Client: Which surface of the target does this minibinder cover?

Consultant: The target is a bacterial HTH domain-containing protein. The 72-residue binder lies across a helical patch, the neighbouring strands and a loop, using its first and third helices. Every gain, loss or tie discussed here, like every structure, is computed rather than measured.

Client: The target sequence is: MIDPFKRIILLALQKTRRPLSTSEVAKKTRMDWATAKAKLASLHRKGKVNSKKVAIRKVGFTEKRVPSKILWSTRKIK

The starting binder is: SEEDEEEFLFEKEEEVEEAFRTIENREVLRSTVERLLRRVERFMDEQDNPSEYALEFVRELKEYVERKMRSQ

The predicted pose of the binder on its target:
Amino acid sequence: MIDPFKRIILLALQKTRRPLSTSEVAKKTRMDWATAKAKLASLHRKGKVNSKKVAIRKVGFTEKRVPSKILWSTRKIK
Amino acid sequence: SEEDEEEFLFEKEEEVEEAFRTIENREVLRSTVERLLRRVERFMDEQDNPSEYALEFVRELKEYVERKMRSQ
């Protein structure tokens, strides 16, 4: 049986038709961020979704560099 | 994890900046930003051992919000 959380995520990604960040997936599926991230990572390991790190555009508030966000899609990203 | 903390906080910082860029109604802006900060605080409370980087980032994000709200 397919995990219903993963099914919901796949539908949200297919319906939206653009890459979504982890926060956007969490919001659209009404999941907490950590749950959405864990499910997305699992789907990625299984080849069901694609991901892309978007390079940091700015340094942010601290001197340390912040990792860029991750975009998720069921399609090829750009 | 530290990578998850960094990803989450980066996304929230972008959402805060987007709110200041796009929301014209001050009441809606204030409530939106306050909601974002509450989500940050909730995420941090759920971390067993948050990194020093994450704690510093949250402090600076709160200071940024205060400055931006004051200058609106």

Each design is compared with the incumbent, the best so far. What does E14R do?

Consultant: It is predicted to destabilize the complex. Binder Glu14, in helix 1, forms a salt bridge with target Lys69. Arginine reverses the charge, probably turning attraction into repulsion. The variant has no reliable pose, so its own contacts are unknown.

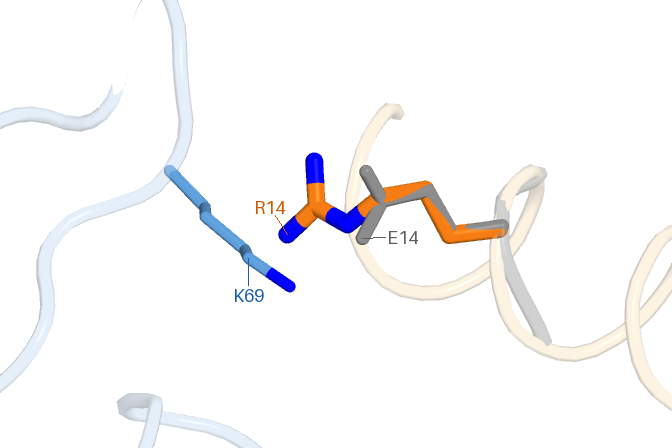
E14R overlaid on the earlier pose beside target Lys69, with the old side chain gray, the new one orange and target residues blue. Each close-up shows one of several predicted models, with close polar atoms joined by dashes; the text goes by what most predictions agree on, which may be fewer bonds.

Client: And E60M?

Consultant: This is also predicted to destabilize the complex. Binder Glu60, in helix 3, rests against target Phe61 and Thr62 and hydrogen-bonds to the latter's backbone. Methionine offers similar length without the carboxylate, which may explain why the placement becomes uncertain.

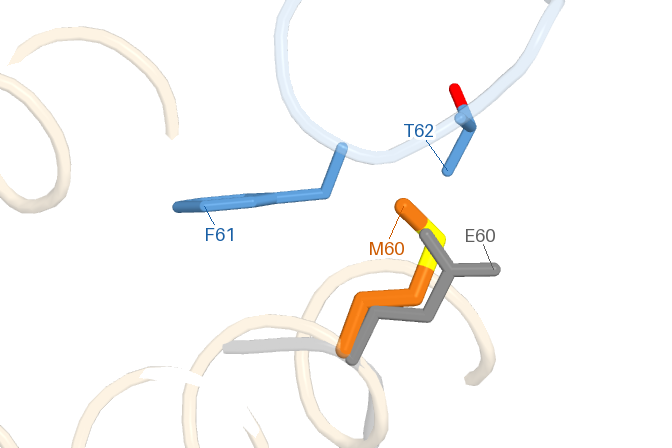
E60M on the earlier pose, with target Phe61 and Thr62.

Client: What about F8L?

Consultant: It is predicted to destabilize the complex severely. Binder Phe8, in helix 1, lies against target Trp33. Leucine is still hydrophobic, but perhaps cannot match a ring's broad contact with the indole. No dependable pose emerges.

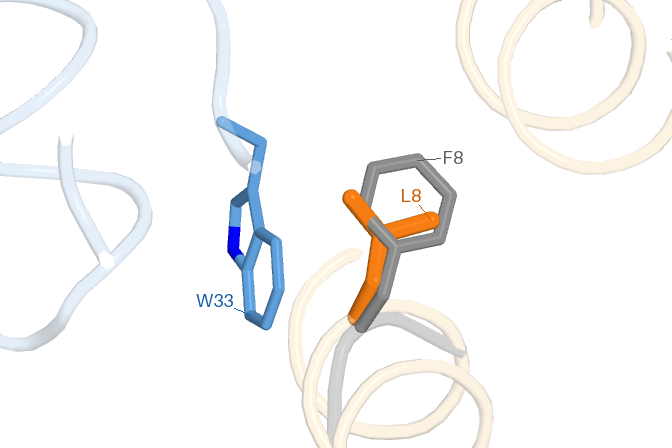
F8L on the earlier pose, with target Trp33.

Client: How does E7D fare?

Consultant: A large destabilization is predicted. Binder Glu7, also in helix 1, hydrogen-bonds to target Thr22, touches Trp33 and Ile70, and pairs with Lys37. Aspartate keeps the charge but is one carbon shorter, so reach probably matters. The docking is left unresolved.

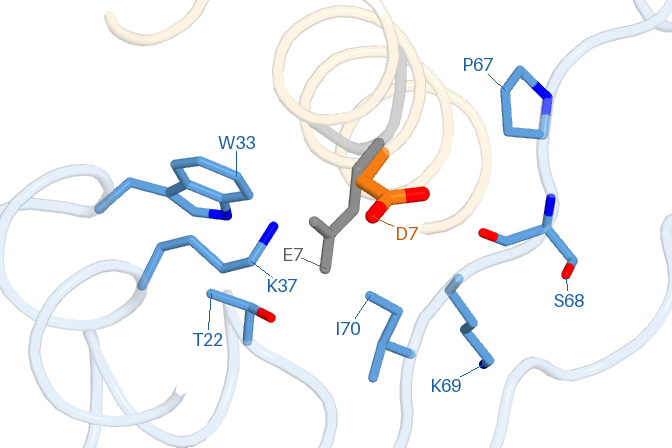
E7D on the earlier pose, with target Thr22, Trp33, Lys37 and Ile70.

Client: What happens with E11I?

Consultant: The complex is predicted to be strongly destabilized. Binder Glu11, one turn along, hydrogen-bonds to the backbone of target Thr22 and Ser23 and to the side chains of Ser23 and Trp33. Isoleucine's side chain can make none of these bonds, a likely reason the binder finds no clear position.

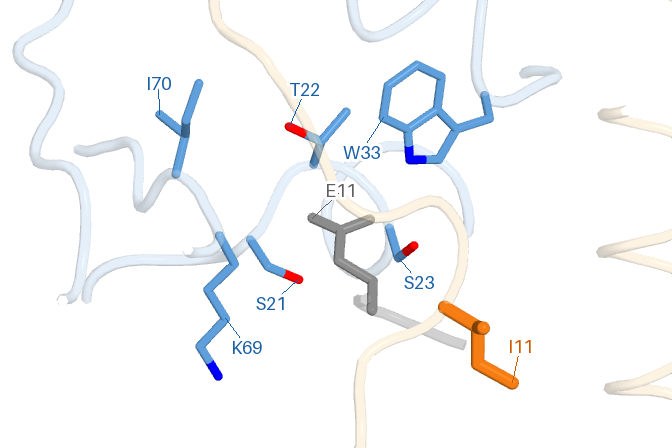
E11I on the earlier pose, with target Thr22, Ser23 and Trp33.

Client: And F8I?

Consultant: That is predicted to destabilize the complex greatly. Like leucine, isoleucine leaves no trustworthy pose, suggesting that target Trp33 needs an aromatic or larger partner here.

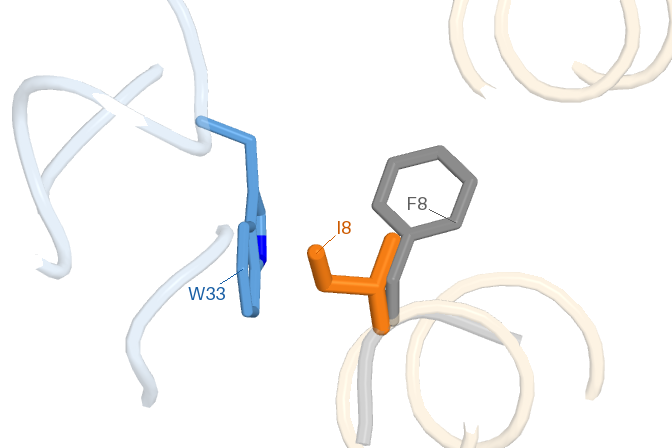
F8I on the earlier pose, with target Trp33.

Client: What does E17F do?

Consultant: The prediction is a major destabilization. Binder Glu17, in helix 1, makes a salt bridge with Lys58 in the target's loop. Phenylalanine removes the charge and adds bulk, either of which could explain the unsettled docking.

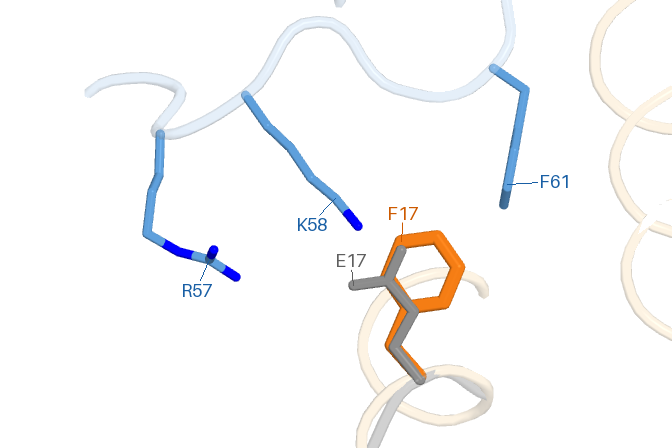
E17F on the earlier pose, with target Arg57, Lys58 and Phe61.

Client: How about Y53L?

Consultant: It is predicted to destabilize the complex substantially. Binder Tyr53, in helix 3, leans on target Lys64. Leucine has no polar group to offer that charged neighbourhood, but with no credible pose this explanation is tentative.

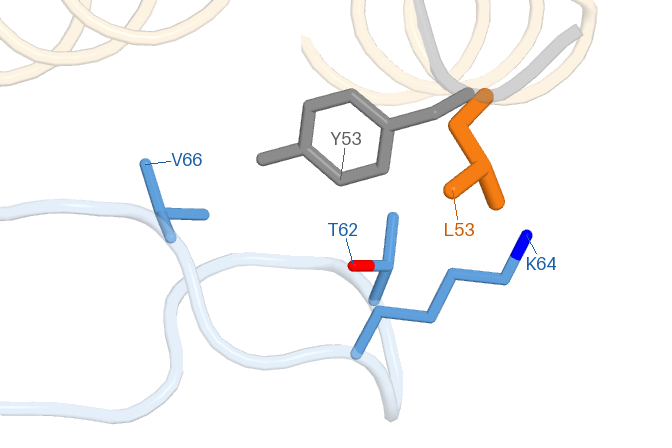
Y53L on the earlier pose, with target Thr62, Lys64 and Val66.

Client: What about F8K+E60M+L61I?

Consultant: Together they are predicted to destabilize the complex sharply, leaving its arrangement undefined. The binder gives up the ring facing target Trp33 and the carboxylate bonded to Thr62, and its Leu61, which touches target Phe61, changes shape. Positions 8 and 60 have already proved sensitive, but this design cannot apportion the blame.

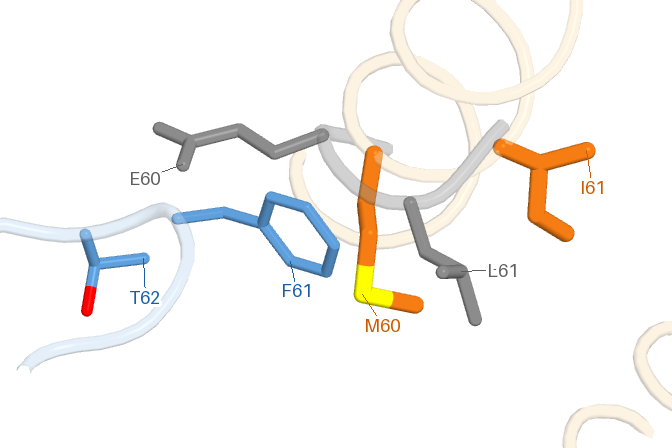
E60M and L61I on the earlier pose, with target Phe61 and Thr62.

Client: And E7I?

Consultant: Strong destabilization is predicted, with no convincing placement. Isoleucine might still touch target Trp33 and Ile70, but cannot hydrogen-bond to Thr22 or pair with Lys37. Hydrophobic contact alone seems insufficient.

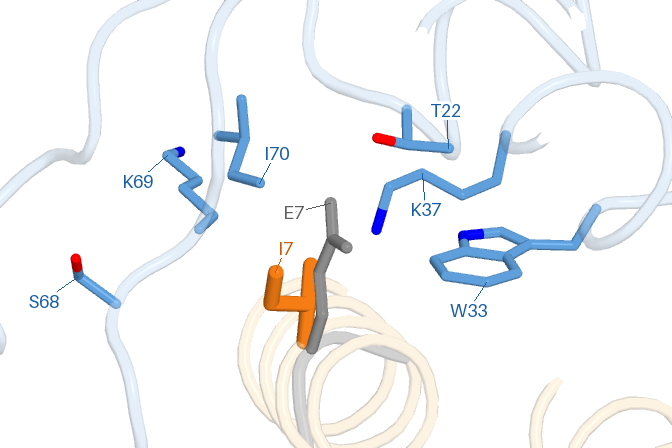
E7I on the earlier pose, with target Thr22, Trp33, Lys37 and Ile70.

Client: How does D4I+E7I+E56Y fare?

Consultant: This set is predicted to destabilize the complex heavily. Binder Asp4, early in helix 1, touches target Trp33 and shares Lys37 with binder Glu7, so that lysine loses both acidic partners. Binder Glu56, in helix 3, rests on target Thr62. No firm pose results, and since E7I alone is so damaging, the other mutations cannot be judged.

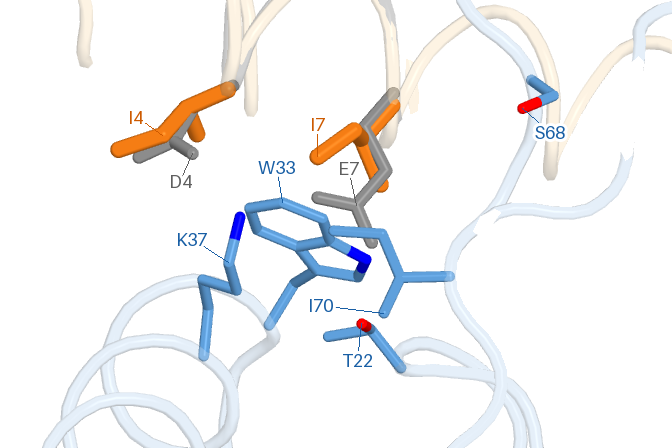
E7I and D4I on the earlier pose, with target Thr22, Trp33, Lys37 and Ile70.

Client: What does E13N do?

Consultant: It is predicted to destabilize the complex. Binder Glu13, in helix 1, pairs with target Lys58 and touches Phe61. Asparagine is shorter, neutral and poorly suited to helices. The pose is too uncertain to show which property matters.

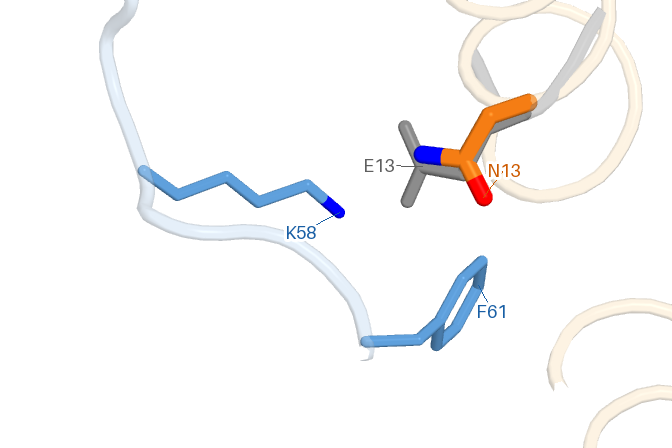
E13N on the earlier pose, with target Lys58 and Phe61.

Client: And E14Q?

Consultant: Predicted stability is essentially unchanged, so the starting design remains the incumbent. Glutamine replaces the salt bridge to target Lys69 with a hydrogen bond and touches Ile56. Binder Glu6 also meets target Arg65, and binder Glu13 meets target Val59. Taken with E14R, this suggests that lysine accepts a neutral partner but not a positive one.

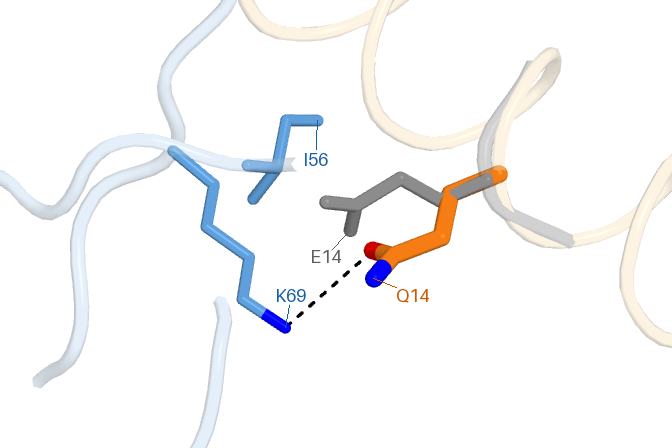
E14Q with target Ile56 and Lys69.

Client: What about F10A?

Consultant: It is predicted to stabilize the complex, and this design becomes the incumbent. Binder Phe10, in helix 1, lies against target Ser68, whereas alanine sits against Pro67. A small, helix-friendly residue may let the binder settle more comfortably there.

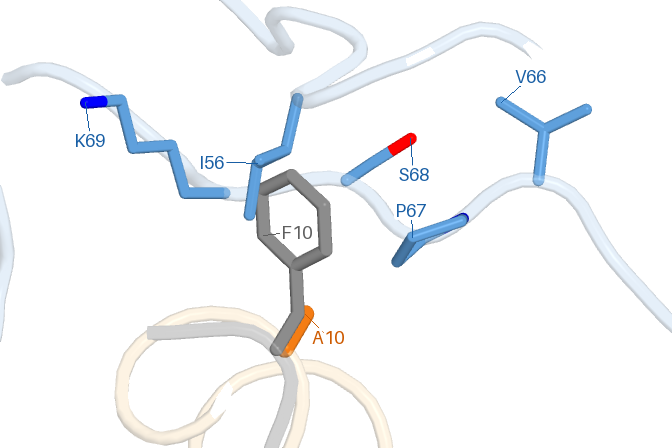
F10A with target Ile56, Pro67 and Ser68.

Client: How does D4E do on that background?

Consultant: Destabilization is predicted, so it is not kept. Glutamate still touches target Trp33 and Lys37, but the salt bridge that binder Asp4 makes with Lys37 disappears. The extra carbon probably misplaces the charge.

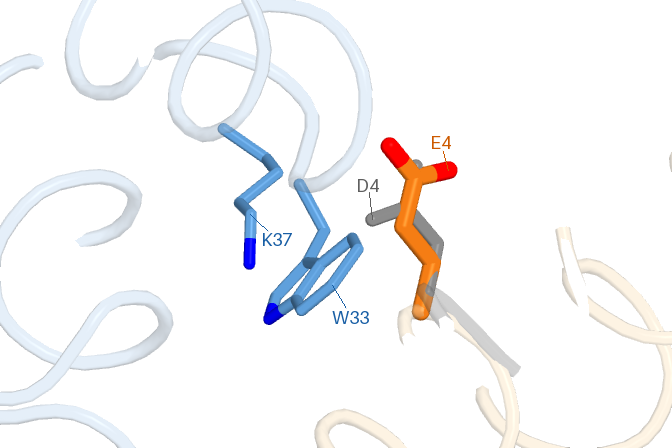
D4E with target Trp33 and Lys37.

Client: And E13A+Y53D+Y64G?

Consultant: The combination is predicted to stabilize the complex and is carried forward. In the F10A design, binder Glu13 touches target Phe61, while Ala13 contacts Val59 instead. Binder Tyr53 rests on target Arg65, but Asp53 has no lasting partner. In helix 3, binder Tyr64 has none either, and Gly64 only grazes target Phe61.

Elsewhere, binder Glu6 gains contact with target Pro67 and a hydrogen bond to the backbone of Ser68, and binder Ala10 reaches target Ile56. Binder Phe57 and Glu60 leave target Phe61. Smaller side chains may allow a better fit, but no single mutation can take the credit.

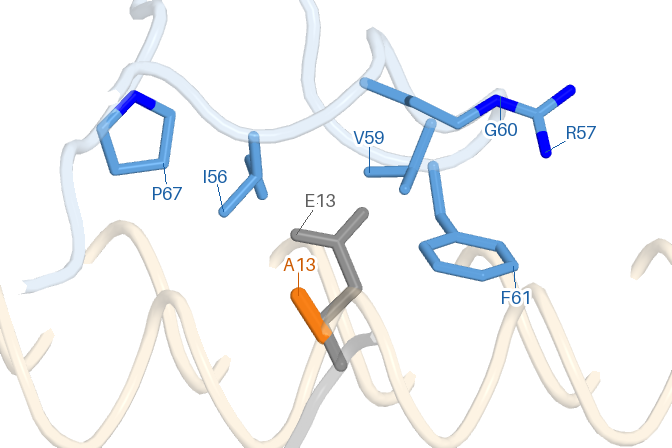
E13A with target Val59, Gly60 and Phe61.

Client: What happens with E7Q+A10S+F57T?

Consultant: These are predicted to destabilize the complex. In the incumbent, binder Glu7 holds target Thr22, Trp33, Lys37 and Ile70. Binder Ala10 touches target Ile56, Pro67 and Ser68, and binder Phe57, in helix 3, covers target Thr62 and Pro67. The variant docks differently, and none of the new residues keeps a steady contact. Losing the charge or the nonpolar packing could be responsible.

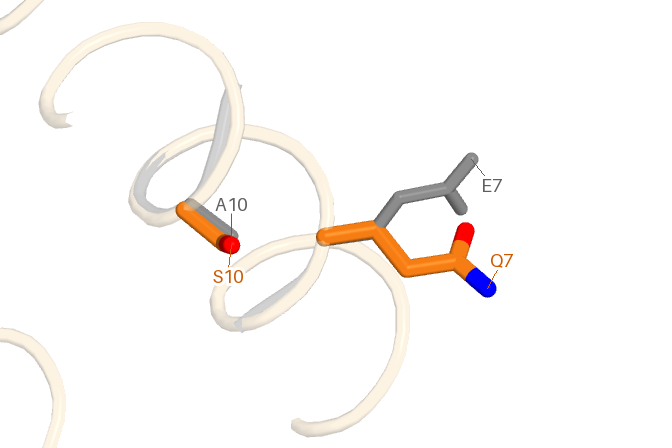
E7Q and A10S, with the old binder laid onto the new pose and no target residue near enough to draw.

Client: And E7R?

Consultant: It is predicted to destabilize the complex drastically, and no reliable pose remains. Arginine puts a bulky positive group where binder Glu7 pairs with target Lys37. Alongside the aspartate and isoleucine results, that suggests both length and negative charge matter.

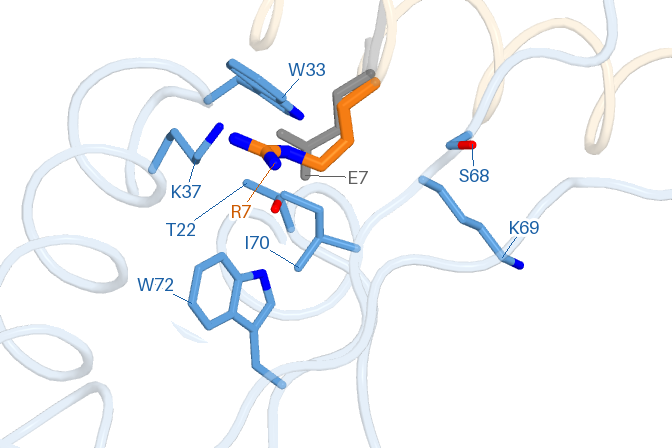
E7R on the earlier pose, with target Thr22, Trp33, Lys37 and Ile70.

Client: What does L61I do?

Consultant: Stabilization of the complex is predicted, making this the incumbent. Binder Leu61 rests on target Phe61, which isoleucine only brushes. Meanwhile binder Glu17 gains contact with that ring, binder Phe57 meets target Arg65, and binder Glu60 forms a salt bridge with that arginine. Binder Glu6 leaves target Pro67, and binder Ala10 leaves target Ile56 and Ser68. The benefit seems indirect, perhaps a resettling of the helices. The earlier loss with F8K+E60M+L61I thus says little about this mutation alone.

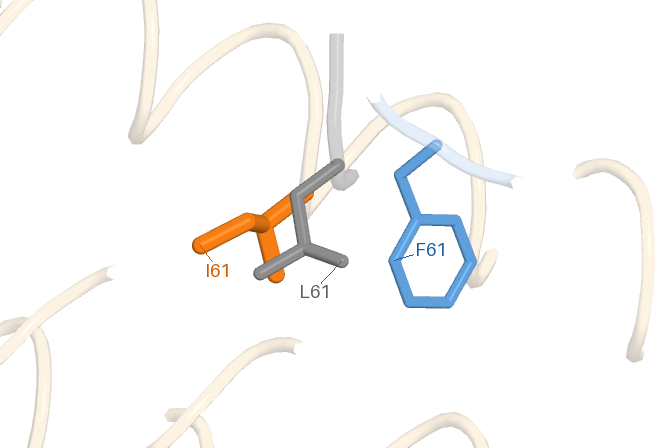
Binder mutation L61I with target Phe61.

Client: Which design is best overall?

Consultant: The one carrying F10A+E13A+Y53D+L61I+Y64G. It is predicted to form a far more stable complex than the start, with a confidently modelled interface.

Its sequence is: SEEDEEEFLAEKAEEVEEAFRTIENREVLRSTVERLLRRVERFMDEQDNPSEDALEFVREIKEGVERKMRSQ

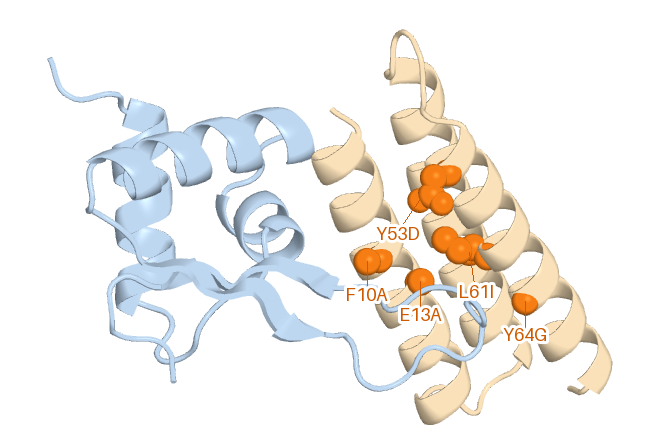
The final complex, with the target pale blue, the binder pale orange and side chains that differ from the start as orange spheres.

Client: What does this target want from a binder?

Consultant: The predictions favor a precise fit around target Thr22, Ser23, Trp33 and Lys37. On the binder, that means a short acid at position 4, glutamate at 7, an aromatic ring at 8, and the hydrogen-bonding glutamate at 11. Position 14 can offer glutamate or glutamine to target Lys69.

Toward the target's loop, they favor a small residue at binder position 10, against Pro67, and isoleucine over leucine at 61. Alanine at 13, aspartate at 53 and glycine at 64 are supported only as a group. In the final model, binder Asp53 and Glu60 form salt bridges with target Arg65, and binder Phe57 covers target Thr62, Arg65 and Pro67. Binder Glu17 hydrogen-bonds to the backbone of target Gly60 and touches Phe61.

The changes to avoid, on these predictions, are positive charge at binder positions 7 or 14, hydrophobic replacements for the glutamates at 7, 11, 17 and 60, and loss of the ring at 8. Asparagine at 13 and leucine at 53 are also disfavored, as is swapping one acid for the other at 4 or 7.